Designing a minibinder against a DNA-binding protein

The target is a DNA-binding protein with this sequence: MTKAELIAVIAERAELNKAQAKLALDVVLDSVTESLRNGDEVRLVGFGSFIPVSRPAGTARNPRTGETVKRPASRSARFKMGEGLKKALN

The starting binder is: MSDEEIVDEFIEKVRKTHPELYDFFNRVMRRQLVKMVRKVRKEEGEKSAKFLVGKVETVLPILLDIFGGKAANQ

Co-folded model of the target and the binder:
């Protein structure tokens, strides 16, 4: 399901036009993104949690050349299923 | 009403109507809700901003239902 398809479903079910549905969806998505960027976990009761993951900057050796390479800090997230979602899937 | 007051009034309403989502709205979404209210009030007026923020209470359960299927049970 694409973002555009998701917007259309929201617009229909919430009785919004597509511009309004997009704004509402973006608030949810941007809120999750902001929390994860700040290192805060996001818990959605009945569904699951987004857990921020950070890797600090570091160095590694290029195995081909032996040269030391810089590796920038990075951010990602893990998703941990809640019991409600687990039941819905099984 | 200020943008923040509109959002805070909405979040207090969520405490009553969807207490299981209150923490998410209050802790996670508040800042972005204020930004959305500010944008919509400026472009379309306070009535439109209040309408849309109220609909976010409906949109979140819709999203959870779409992604979780039977987990939504509402």
């Amino acid at each position: 399901m694409t973002k555009a398809e998701l917007i259309a479903v929201i617009a229909e079910r919430a009785e919004l036009n597509k511009a309004q549905a997009k704004l509402a969806l973006d608030v949810v998505l941007d809120s999750v993104t902001e929390s994860l960027r700040n290192g805060d976990e996001v818990r959605l009761v009945g569904f699951g949690s987004f857990i921020p993951v950070s890797r600090p900057a570091g160095t590694a050796r290029n195995p081909r050349t032996g040269e030391t390479v810089k590796r920038p800090a990075s951010r990602s997230a893990r998703f941990k299923m809640g019991e409600g979602l687990k039941k819905a899937l099984n | 009403m200020s943008d923040e007051e509109i959002v805070d009034e909405f979040i207090e309403k969520v405490r009553k109507t969807h207490p299981e989502l209150y923490d998410f709205f209050n802790r996670v979404m508040r800042r972005q809700l204020v930004k959305m209210v500010r944008k919509v009030r400026k472009e379309e007026g306070e009535k439109s901003a209040k309408f849309l923020v109220g609909k976010v209470e409906t949109v979140l359960p819709i999203l959870l239902d779409i992604f979780g299927g039977k987990a939504a049970n509402q």

All structures and binding effects described here are computed predictions, with no laboratory measurement behind them.

Mutant 1. With L33->F, V59->I and I66->G, the modelled interface deteriorates sharply relative to the starting binder, the first incumbent. F33 still meets target V27, and I59 keeps target I10 while trading A24 for A14. Glycine, however, gives up I66's packing against target M1, L6 and V9, and binder D65 loses its salt bridge to target R13. Stripping a helix of that side chain is a plausible cause, though it is not tested alone.

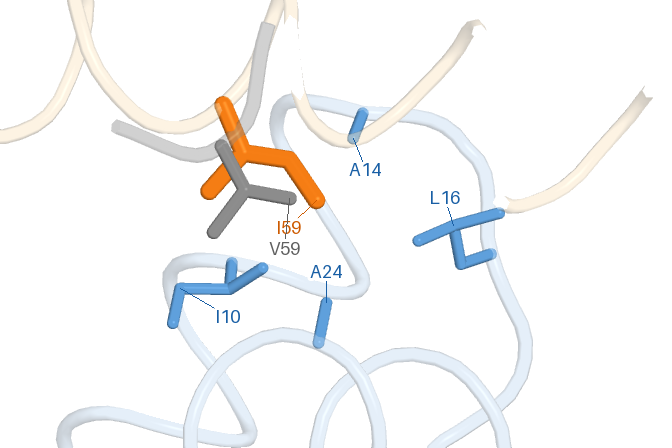
V59->I beside target I10, A14, L16 and A24, with the old side chain gray, the new one orange and the target's residues blue. Here and below, any dashes link polar atoms that lie close in one sampled model; the description keeps to bonds found in a majority of the models.

Mutant 2. Q32->Y, K55->R and D65->E are predicted to weaken binding. Y32 adds packing on target V27 but forfeits glutamine's hydrogen bond to target E34. R55 gains a salt bridge to target E15, and E65 preserves the one to target R13. The lost hydrogen bond may outweigh these additions.

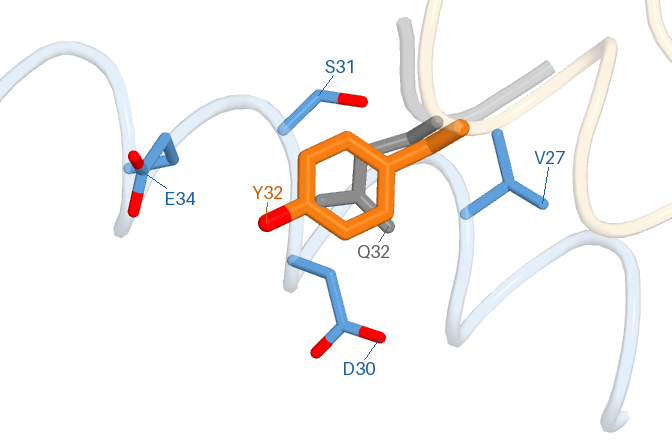
Q32->Y with target V27, D30, S31 and E34.

Mutant 3. T58->K and A71->Y leave the modelled interface about as good as the incumbent's, and are not kept. K58 loses threonine's faint touch on target A14, while Y71, in the binder's terminal loop, leaves target G84 and only grazes V45. Both positions appear peripheral.

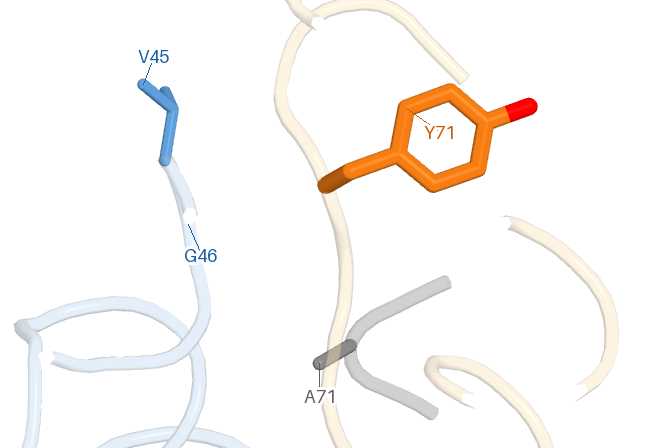
A71->Y near target V45 and G46, with the old binder laid onto the new pose.

Mutant 4. After F24->I and G68->P, predicted binding is essentially unchanged, so the incumbent stays. I24 holds on to target L44 but releases V42, which binder V28 now reaches, perhaps compensating. Like the glycine before it, P68 merely brushes target F47 and L85.

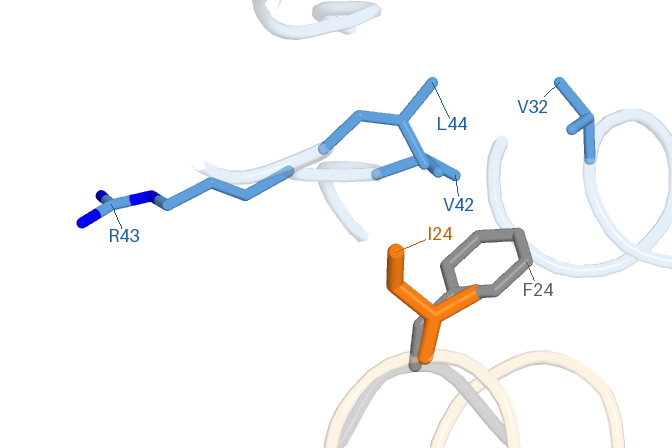
F24->I with target V32, V42, R43 and L44.

Mutant 5. The pair F24->Q and K70->F makes the modelled interface deteriorate. Polar Q24 abandons the nonpolar strand residues V42 and L44 of the target, probably the larger cost. F70 exchanges lysine's packing on target A88 for a glancing contact with L85.

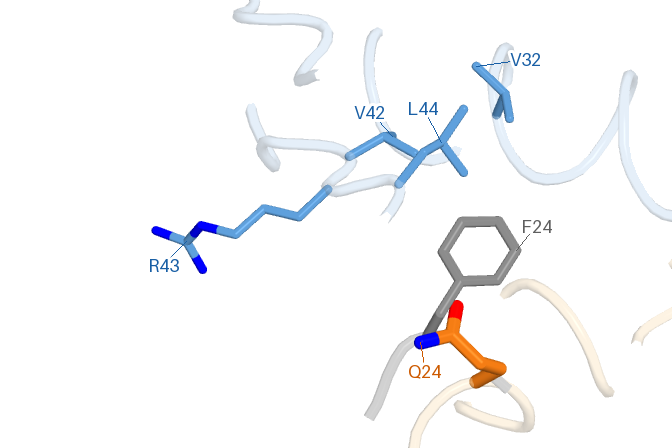
F24->Q with target V32, V42, R43 and L44.

Mutant 6. V28->A, L52->F and L63->Q are predicted to weaken binding greatly. L63, on the binder's third helix, nestles among target L6, I10, L25 and V28, whereas Q63 retains only I10. An amide is a poor match for such greasy surroundings, making it the leading suspect. Yet A28 also loosens from target S31, and F52 loses target L16.

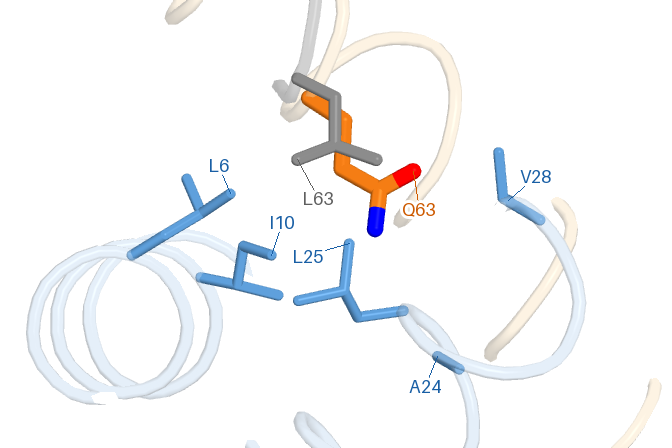
L63->Q among target L6, I10, A24, L25 and V28.

Mutant 7. With V28->N, L52->M and A71->Y, the modelled interface improves, and all three mutations enter the incumbent. Where valine rested on target S31, N28 hydrogen-bonds to target S35 and the E41 backbone and packs against V42. Binder F24 extends to target V28 and V32, and binder E20 reaches target V45. M52 keeps target Q20 and L23 but drops L16, while Y71 has no lasting contact. A closer fit of the binder's second helix could explain the gain.

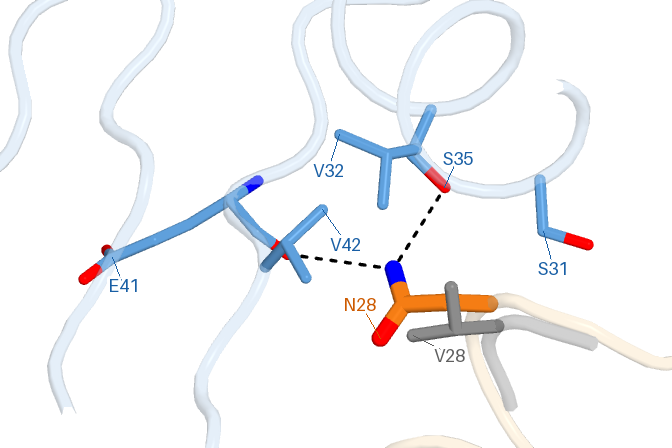
V28->N with target S31, V32, S35, E41 and V42.

Mutant 8. D23->E and V56->M are predicted to strengthen binding, and both are carried forward. Glutamate, one carbon longer than aspartate, forms a salt bridge to target R43 where there was no stable contact. M56 keeps target A24 and stretches to V27, which binder L33 releases. Extra reach may help at either position.

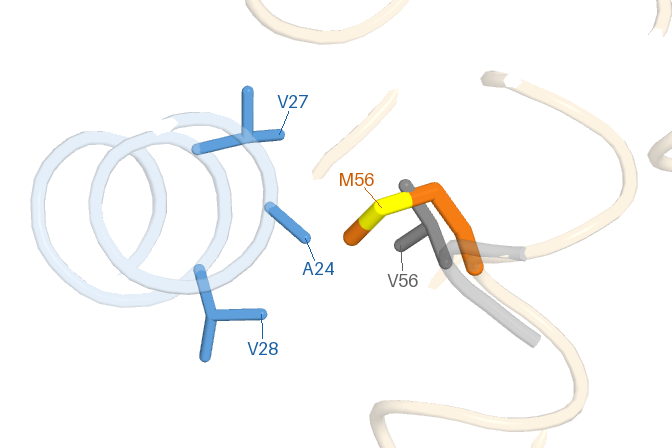
V56->M with target A24, V27 and V28.

Mutant 9. Under F24->L and K70->Q, the modelled interface deteriorates badly. Position 70 has no steady contact before or after, which points to position 24. The aromatic ring spans target V28, V32, V42 and L44, and leucine holds none of them. Binder E20 also leaves target V45. Since isoleucine was tolerated in mutant 4, on an earlier incumbent, shape and context probably matter alongside hydrophobicity.

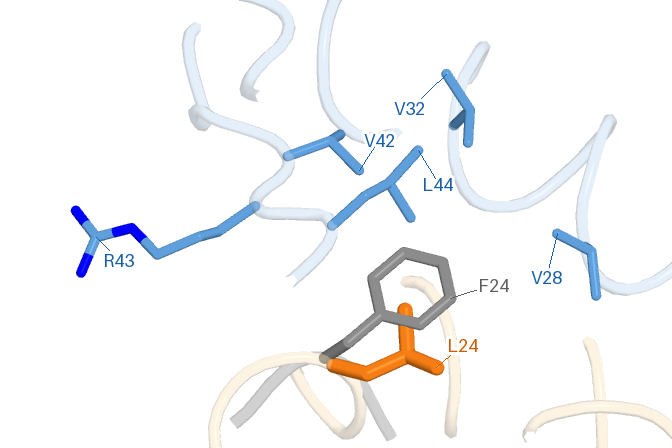
F24->L with target V28, V32, V42, R43 and L44.

Mutant 10. L60->M, I62->V and I66->T improve the modelled interface, giving a new incumbent. M60 settles onto target V28, which leucine only skimmed, as binder F24 withdraws from it. V62 keeps target R13 and shifts from A14 to I10. T66 retains target M1 but loses L6 and V9, so full packing there seems dispensable, which tempers the reading of mutant 1. Better seating of the third helix may account for the gain.

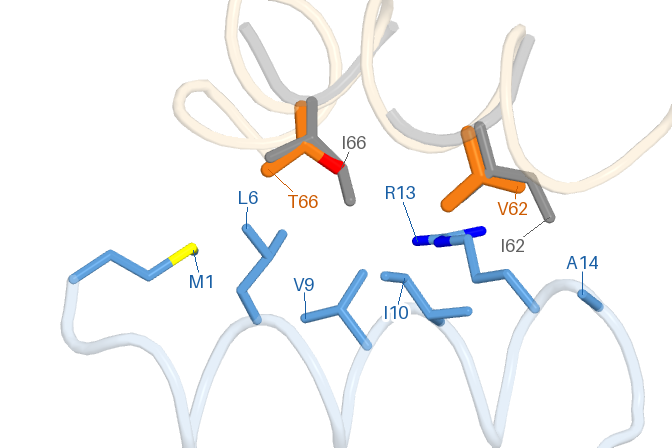
I66->T and I62->V with target M1, L6, V9, I10, R13 and A14.

Mutant 11. N28->V, T58->K and A72->L make little difference to predicted binding and are set aside. Binder V28 packs on target S31 and V42 in place of asparagine's hydrogen bonds, suggesting that those bonds are not essential. K58 lies against target A14 as threonine does, and position 72 stays out of contact.

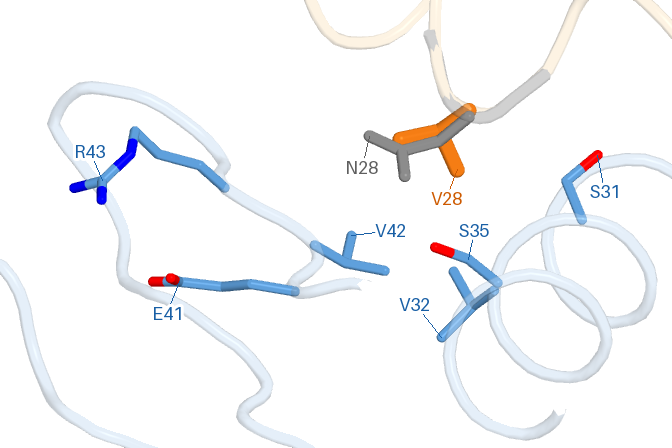
N28->V with target S31, V32, S35, E41, V42 and R43.

Mutant 12. Combining E20->Q, N28->V and Q32->R leaves the modelled interface level with the incumbent, which stands. Q20 still packs on target V45, so the charge seems unnecessary. Valine again substitutes packing for hydrogen bonds. R32 keeps target D30 and S31 and turns the hydrogen bond to E34 into a salt bridge, preserving a polar link that tyrosine lost.

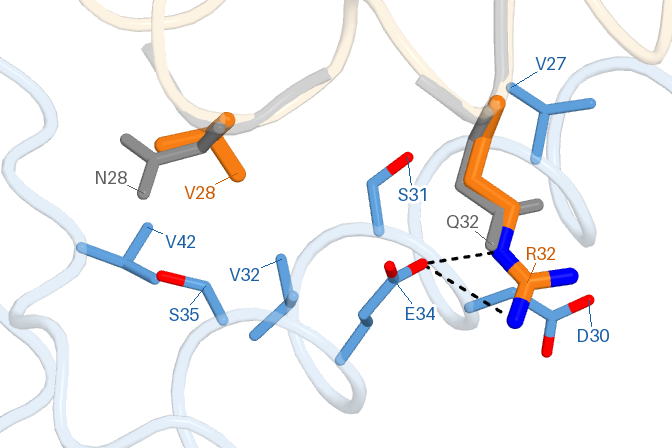
N28->V and Q32->R with target V27, D30, S31, V32, E34, S35 and V42.

Mutant 13. M60->F, V62->T and L64->A bring a large drop in predicted binding. F60 still touches target V28, but the more polar T62 loses target I10, and A64 falls short of leucine's partners, target L44 and F47. Binder N28 also slips off target E41 and V42. Lost hydrophobic packing is the likely cause, though no single mutation can be blamed.

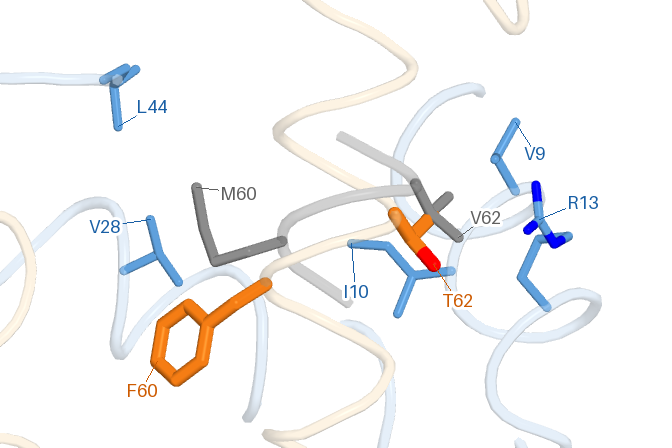
V62->T and M60->F with target V9, I10, R13, V28 and L44.

Mutant 14. With N28->V, Q32->R and A72->L, the modelled interface neither improves nor deteriorates appreciably, and nothing is adopted. Binder V28 rests on target S31 and V42, R32 pairs with target E34, and L72 finds no partner. Binder M56 loses target V27, as in the other mutants carrying N28->V.

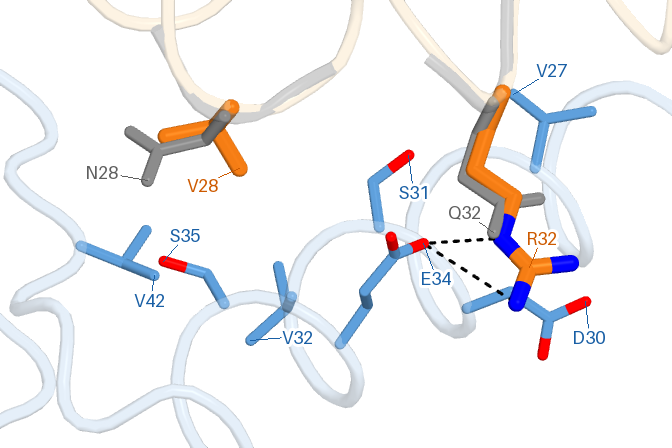
Q32->R and N28->V with target V27, D30, S31, V32, E34, S35 and V42.

Mutant 15. For N28->V, Q32->R and V53->A, predicted binding holds steady and the incumbent remains. Positions 28 and 32 repeat their exchanges of hydrogen bonds for packing and a salt bridge. Neither valine nor alanine at 53 engages the target, which probably explains why trimming is tolerated.

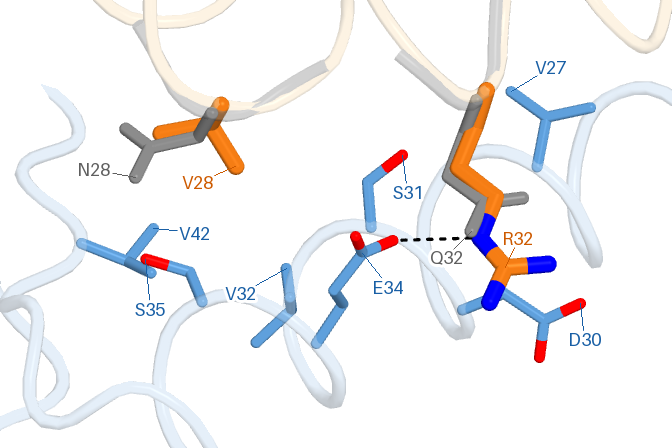
N28->V and Q32->R beside target V27, D30, S31, V32, E34, S35 and V42.

Mutant 16. E23->D, R31->E and Q74->L produce no clear change in predicted binding and are not retained. D23 leaves target R43, against which E23 packs in the incumbent. E31 breaks arginine's salt bridge to target E34, binder Q32 loses its hydrogen bond there, and position 74 remains free. These polar contacts seem to contribute little, hinting that M56 mattered more in mutant 8 and that mutant 2's lost hydrogen bond is an incomplete explanation.

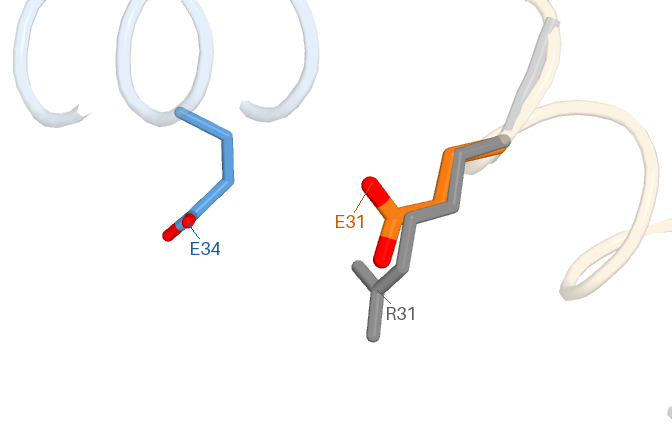
R31->E with target E34.

The best design is mutant 10, which carries D23->E, V28->N, L52->M, V56->M, L60->M, I62->V, I66->T and A71->Y. Its interface is confidently modelled, and it is predicted to bind far better than the starting binder. Its sequence is: MSDEEIVDEFIEKVRKTHPELYEFFNRNMRRQLVKMVRKVRKEEGEKSAKFMVGKMETVMPVLLDTFGGKYANQ

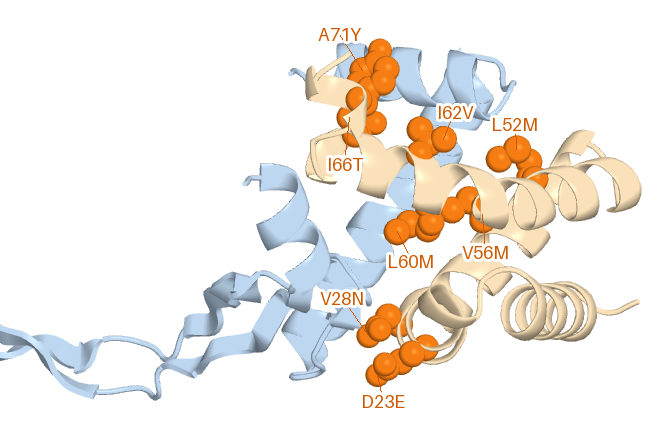
The final complex, with the target pale blue, the binder pale orange and side chains that differ from the start as orange spheres.

For this target, the predictions favor broad hydrophobic coverage by two binder helices. On the second helix, F24 covers target V32, V42 and L44. On the third, L63 fits among target L6, I10, L25 and V28, V59 and V62 meet target I10, and L64 and F67 meet target F47. Flexible methionines at binder positions 52, 56 and 60 appear to suit the target helix running from Q20 to V28, although each arrived with other mutations.

The polar edge is more forgiving in the models: binder position 28 accepts asparagine or valine, 32 accepts glutamine or arginine, and extra salt bridges bring no dependable gain. Mutations in the terminal loop show little benefit. The predictions argue against leucine or glutamine at 24 and, with less certainty because the mutations came in groups, against polar residues at 62 or 63, alanine at 64, glycine at 66 and tyrosine at 32.